The target was a bacterial Rieske 2Fe-2S domain-containing protein.

Target sequence: MSSKRRVRLAAVGDVAEGEGRVIETQGKELALFNVDGTYYVIDNMCAHRGGPLGEGELDGRIVSCPWHDWRWDVTTGANANNPAVKMACFPVTVEQGAIFVDLL

Starting nanobody, numbered sequentially along the chain: EVQLVESGGGLVQPGRSLTLSCAASGFTFSSISAGWYRQAPGKQRELVAAINSRRTDYIDSVRGRFTISRDNAKNSIYLQMNSLRPEDTALYYCARFGRPDGSGPNRIYWGQGTQVTVSS

Computed backbone of the complex, before any changes:
């Protein structure tokens, strides 16, 4: 079996469509987003200078980092202006009304 | 109601120091990212310094001269500005990021601004 660690982040009702949230768990900062009813999780620390992406404004699937306005597609982790730059993305599952993420 | 009130601006000579303060009501700064922006005449508003529960960042032109800090007991953030230069002349805004009350979309919330003028 994989050595993946599955961690509960939130209840489904905690994060509405168009919202983002910072979640600290297992020594990691994660950004959780709801885009049109689907949940996505990326690293919270913006690759530029560590701005908290879970506090950024979300427009569709694009989050703007609140510190220096770097823009990221939360569904792929790709930077909107330079797709070769990527944030780590983490697999999400929803079970019994709870949102889980796989950490490696 | 979320409100941010800046103070501490003024007219100072080059090389002097000022401390800007920002008091918040309607929310707490404790776990929320916040920052100082400035807007000089004819220029776009720019982030000067940012702080959250874990780290700070600064634009390069102020690094080593300006320090952002937070006092959770007073629900306030500060900007210590040392070695002021004429190019630091601007209207300085306190800003906070995220959600005001734990739900809804993330936004930037702005204060009214405090003027800093650095002139001989």
């Amino acid at each position: 079996m994989s050595s993946k660690r599955r961690v509960r982040l939130a209840a489904v009702g905690d994060v509405a469509e168009g919202e983002g949230r910072v979640i600290e768990t297992q020594g990691k900062e994660l950004a959780l987003f709801n885009v049109d009813g689907t949940y996505y999780v990326i690293d919270n620390m913006c690759a530029h200078r560590g701005g908290p992406l879970g506090e950024g404004e979300l427009d569709g699937r694009i989050v703007s980092c609140p510190w220096h306005d770097w823009r990221w597609d939360v569904t792929t982790g790709a930077n909107a202006n330079n797709p070769a730059v990527k944030m780590a993305c983490f697999p999400v599952t929803v079970e019994q009304g709870a949102i889980f993420v796989d950490l490696l | 109601e979320v409100q941010l009130v800046e103070s501490g601006g003024g007219l100072v000579q080059p090389g002097r120091s000022l401390t800007l303060s920002c008091a918040a009501s309607g929310f707490t700064f404790s776990s929320i990212s916040a920052g100082w922006y400035r807007q000089a005449p004819g220029k776009q508003r720019e982030l000067v310094a940012a702080i959250n529960s874990r780290r700070t960042d600064y634009i390069d032109s102020v690094r080593g001269r300006f320090t952002i800090s937070r006092d959770n007991a007073k629900n306030s953030i500060y900007l210590q500005m040392n070695s002021l230069r004429p190019e630091d002349t601007a209207l300085y805004y306190c800003a906070r990021f995220g959600r005001p009350d734990g739900s809804g979309p993330n936004r930037i919330y702005w204060g009214q601004g405090t003027q800093v003028t650095v002139s001989s």

All structures and outcomes described here were computed, and none was measured in an experiment.

## Variant 1: S33T

The CDR1 swap S33T gave a predicted loss. Ser33 had hydrogen-bonded to target Trp67 and, through its backbone, to target Glu55. The threonine variant could not be placed reliably on the target, so crowding by the added methyl group was only a possible explanation.

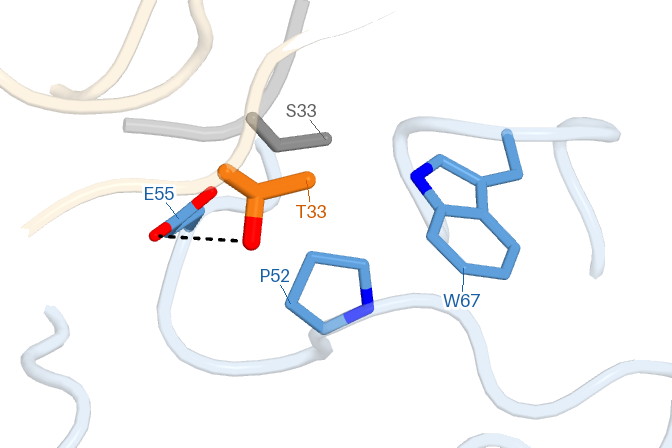
S33T beside target Pro52, Glu55 and Trp67, with the old side chain in gray, the new one in orange and target residues in blue. These views use one predicted model apiece and draw its polar contacts as dashes; the discussion ignores those that don't recur across predictions.

## Variant 2: I108K

With I108K in CDR3, the nanobody was expected to be a stronger binder. Ile108 had made no lasting contact, whereas lysine lay against target Pro66 and formed a salt bridge with target Asp69. Its hydrocarbon stem and charged tip apparently suited this pairing of ring and acid. The backbones of binder Gly98 and target Glu55 also became hydrogen-bonded, and the variant became the baseline.

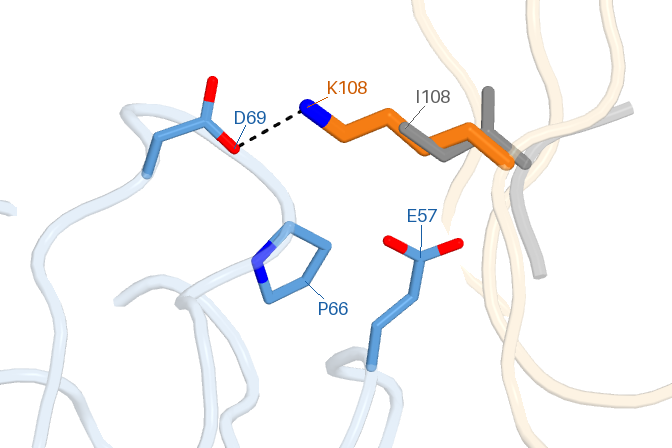
I108K with target Glu57, Pro66 and Asp69.

## Variant 3: A50W

A50W in CDR2 was expected to make a weaker binder. Alanine had rested against target Trp67, and tryptophan reached target Arg49 and His68 as well. However, binder Asn52 and Arg55 came off Trp67, and binder Arg54 lost its salt bridge to target Glu29. The large ring probably displaced neighbors worth more than its own new contacts.

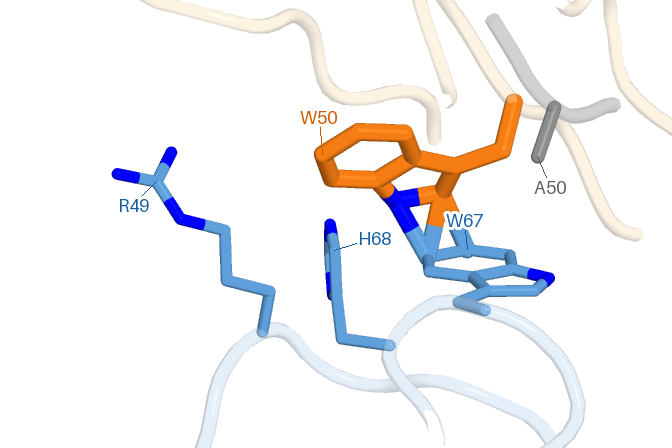
A50W with target Arg49, Trp67 and His68.

## Variant 4: N106G

N106G in CDR3 brought a large predicted loss. Asn106 had hydrogen-bonded to the target backbone at Gly54 and Gly56 while fitting against Glu55 and Gly56. Glycine only grazed this stretch, and the hydrogen bonds from binder Asp57 to target His68 and binder Gly98 to target Glu55 also disappeared. An amide pairs well with exposed backbone, and removing it likely cost the loop an anchor.

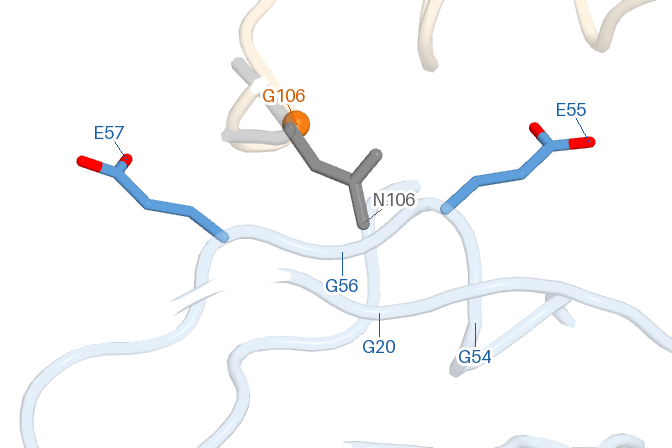
N106G with target Gly20 and the stretch from Gly54 to Glu57.

## Variant 5: R55Y

The CDR2 variant R55Y was expected to be a much weaker binder. Arginine had formed a salt bridge with target Glu29, hydrogen-bonded to the backbone of target Gly50 and leaned on target Met45 and Trp67. Tyrosine kept only the Met45 contact, and binder Arg54 also lost its bridge to Glu29. A neutral ring seemed a poor substitute for a flexible cation beside this acid.

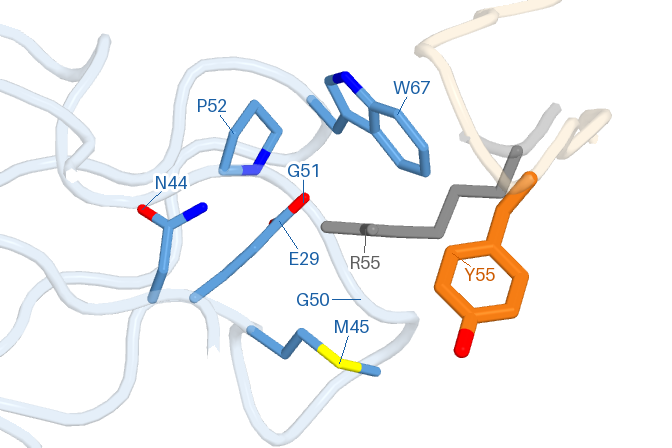
R55Y with target residues including Glu29, Met45, Gly50 and Trp67.

## Variant 6: N52S

A predicted gain followed N52S in CDR2, and the swap joined the baseline. Serine sat against target Trp67 as asparagine had, while neighboring binder Ser53 gained a hydrogen bond to target Glu24. The smaller residue may have let the loop settle more favorably, although binder Arg55 left Trp67 and binder Asp57 lost its hydrogen bond to target His68.

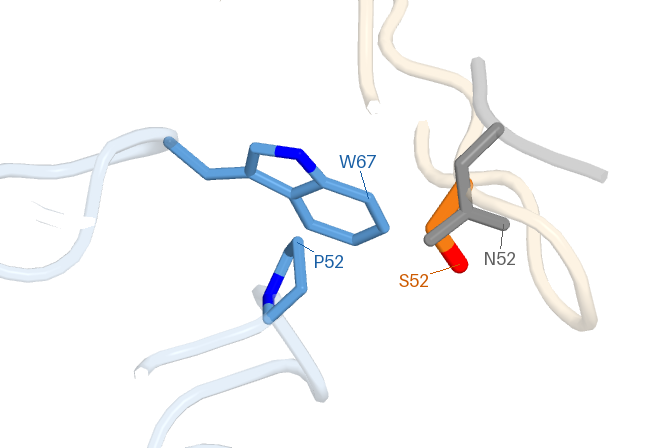
N52S with target Pro52 and Trp67.

## Variant 7: I32G

I32G in CDR1 left predicted binding about the same and was not kept. Either residue merely brushed target Glu55, suggesting that the side chain contributed little. Some contacts elsewhere lapsed without evident cost, including the bond from binder Ser53 to target Glu24, which cast doubt on that bond as the sole reason for the preceding gain.

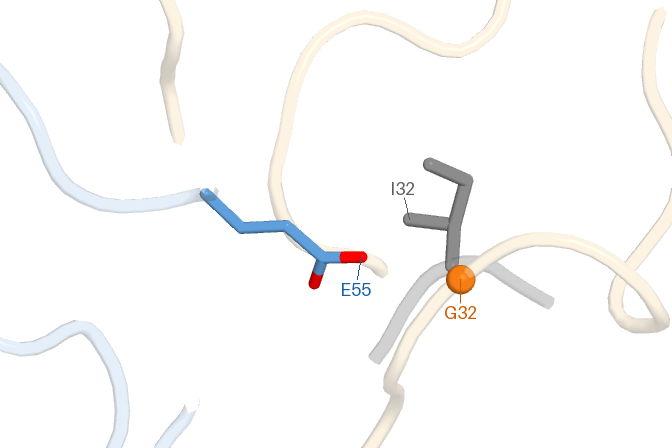
I32G with target Glu55.

## Variant 8: S103D

The CDR3 swap S103D produced no appreciable predicted change, so the baseline stood. Ser103 had only skimmed target Glu19, and aspartate found no regular partner. The position appeared too peripheral for the added charge to matter.

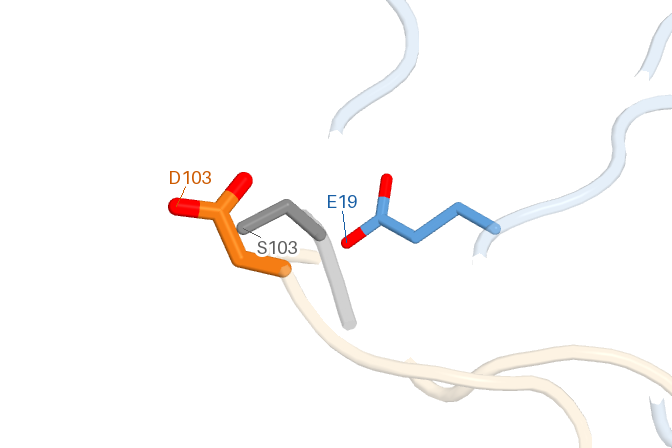
S103D with target Glu19.

## Variant 9: G104L

G104L in CDR3 resulted in a predicted loss. The backbone of Gly104 had hydrogen-bonded to target Glu19, but leucine held no persistent contact. Binder Asn106 picked up bonds to target Glu19 and Gly20, while binder Gly98 lost its bond to target Glu55 and binder Arg99 no longer lay against target Arg21. This redistribution suggested that the loop's favored shape relied on glycine's small size or backbone freedom.

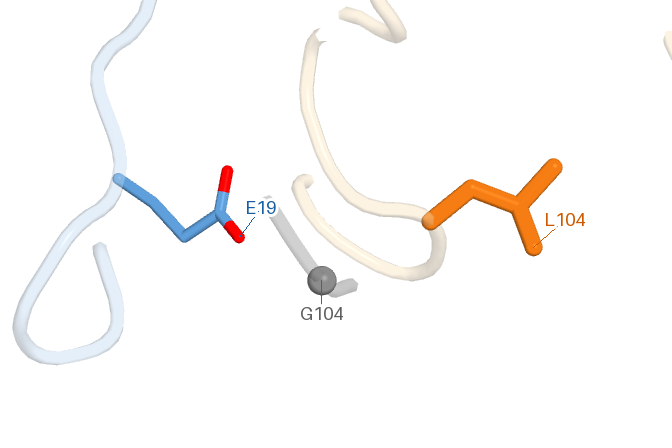
G104L with target Glu19.

## Variant 10: S31T

With S31T in CDR1, the nanobody was expected to bind about as well as the baseline, which was retained. Serine and threonine both made only glancing contact with target Glu55. The extra methyl group presumably had room but nothing useful to meet.

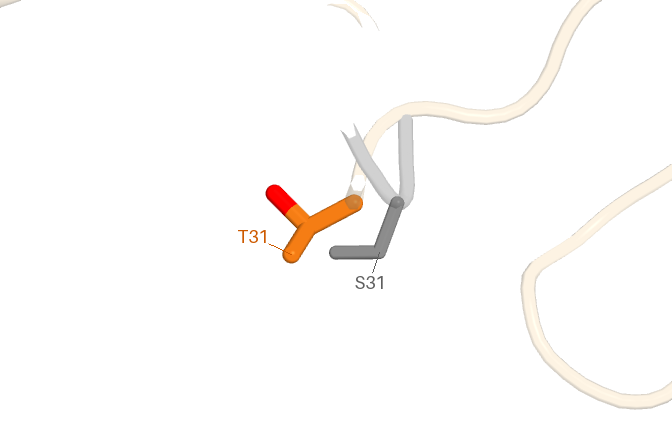
S31T, with no target residue near enough to be drawn.

## Variant 11: K108D

Reversing a CDR3 charge with K108D was expected to give a weaker binder. Aspartate kept neither lysine's salt bridge to target Asp69 nor its contact with target Pro66, as would be anticipated for a short acid near another acid. Farther away, binder Leu47 lost contact with target His68, and binder Arg54 no longer rested on target Glu29.

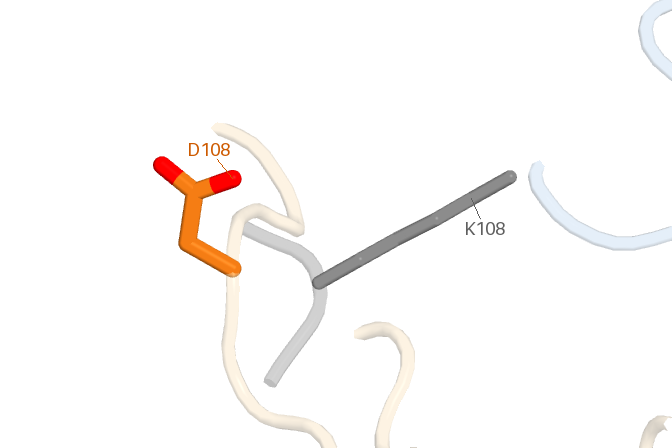
K108D, with the old binder overlaid on the new pose and no target residue close enough to be drawn.

## Variant 12: N106R

N106R in CDR3 was a predicted loss. Arginine hydrogen-bonded to the backbone of target Glu55 and lay along target Gly56 and Glu57, but gave up asparagine's bonds to target Gly54 and Gly56. A new salt bridge from binder Arg99 to target Glu19 did not rescue the variant. Together with N106G, this implied that the site favored the reach and geometry of the short amide, despite the acids nearby.

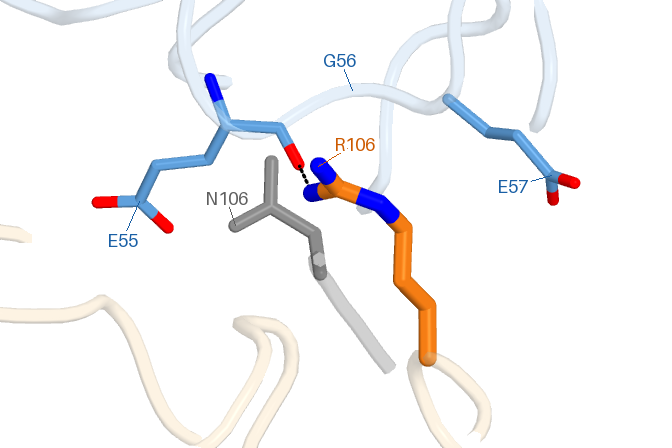
N106R with target Glu55, Gly56 and Glu57, the old binder overlaid on the new pose.

## Variant 13: K108I

K108I, which restored the starting residue, was expected to yield a weaker binder. The contacts with target Pro66 and Asp69 vanished while the rest of the interface held. Since the bond from binder Gly98 to target Glu55 survived, lysine's advantage most likely came from its own interactions.

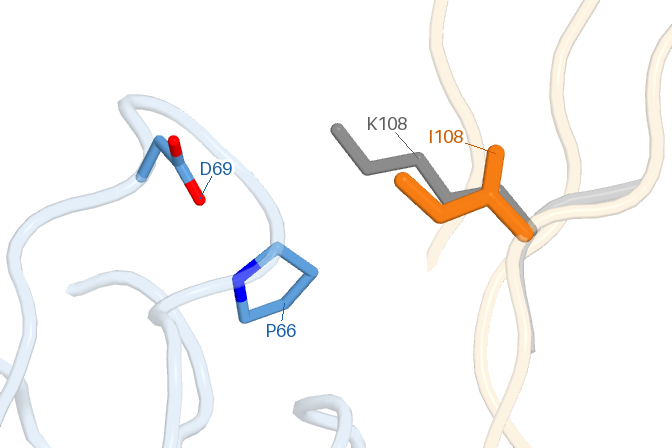
K108I with target Pro66 and Asp69.

## Variant 14: F29D

F29D in CDR1 delivered a predicted gain and was carried into the baseline. Neither phenylalanine nor aspartate engaged the target consistently. Elsewhere, binder Asn106 gained a hydrogen bond to the backbone of target Gly20, and binder Gly98 lost its bond to target Glu55. An indirect effect on loop shape was possible, but the contacts did not explain the result.

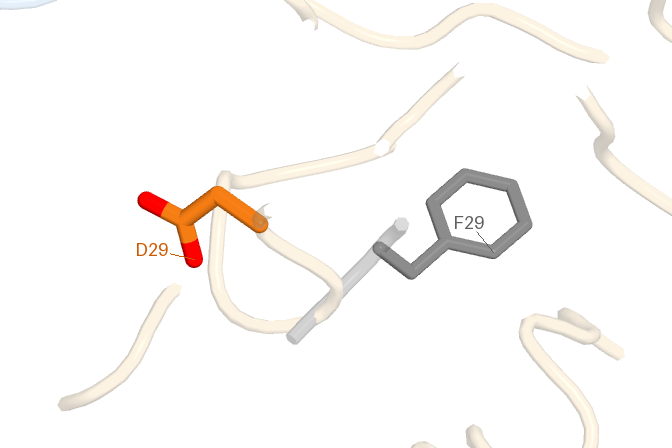
F29D, with the old binder superimposed on the new pose and no target residue within drawing range.

## Variant 15: G98I

A predicted loss came with G98I in CDR3. Gly98 had lightly touched target Glu55, and isoleucine established no stable contact. Binder Asn106 no longer fitted against target Gly56, and the backbone of binder Tyr58 lost a hydrogen bond to target Arg49. The branched side chain may have shifted the loop and altered how the nanobody sat.

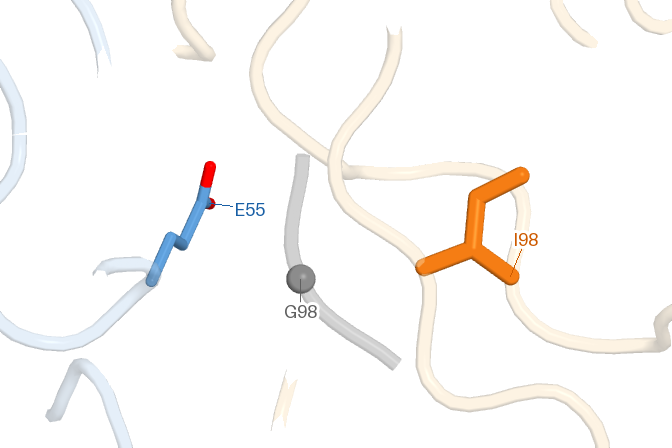
G98I with target Glu55.

## Variant 16: I32G

Repeated on the baseline containing Asp29, I32G was again neutral in predicted binding and was not adopted. Contact with target Glu55 stayed marginal. Neighboring binder Ser33 gained a hydrogen bond and close contact with target Trp67, with no evident net benefit.

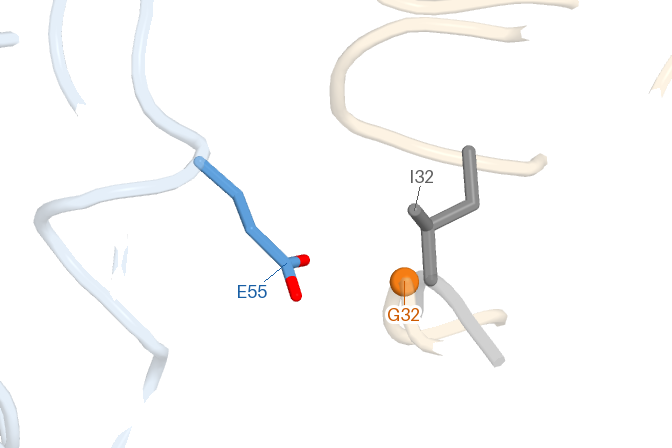
I32G on the later baseline, with target Glu55.

## The final design

The best design carried F29D+N52S+I108K and was expected to be a much stronger binder than the starting nanobody, with a confidently modelled interface.

Final sequence: EVQLVESGGGLVQPGRSLTLSCAASGFTDSSISAGWYRQAPGKQRELVAAISSRRTDYIDSVRGRFTISRDNAKNSIYLQMNSLRPEDTALYYCARFGRPDGSGPNRKYWGQGTQVTVSS

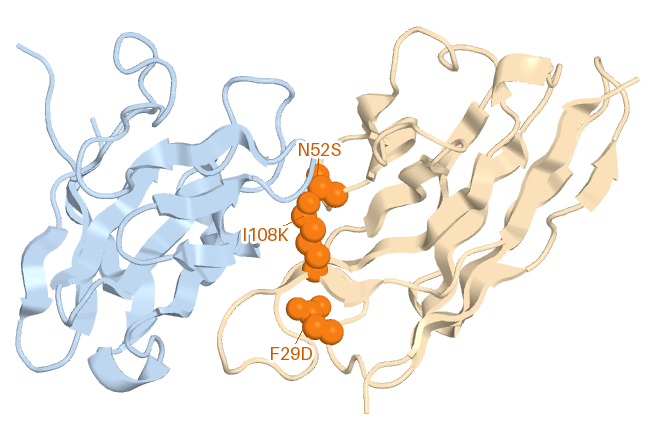
The whole final complex, with the target in pale blue, the binder in pale orange and side chains that differ from the start as orange spheres.

## What the target favored

The predictions favored a binder that surrounded target Pro66, Trp67 and His68 without crowding them. Binder Leu47, Ala50, Ser52, Asp57 and Phe97 covered this patch, and binder Tyr37 hydrogen-bonded to its backbone. Small side chains fared better at binder positions 50 and 52.

Around that patch, the models favored complementary charges. Binder Lys108 paired with target Asp69, the preference best supported by the swaps. Binder Arg54 paired with target Glu24 and Glu29, binder Arg107 with target Glu57, and binder Asp57 with target Arg49, although these positions were never varied. Arginine was strongly preferred to tyrosine at binder position 55, even though it was not among the final design's steady contacts.

In CDR3, the predictions favored the amide of Asn106 against the target backbone at Gly54 and Gly56, with glycines at binder positions 98 and 104. In CDR1, they preferred serine to threonine at 33 and, for unclear reasons, aspartate to phenylalanine at 29. The swaps tried at binder positions 31, 32 and 103 made little difference. The binder changes to avoid, on these predictions, were added bulk at 50, 98 or 104, replacement of the amide at 106, and removal of the long, positively charged side chain at 55 or 108.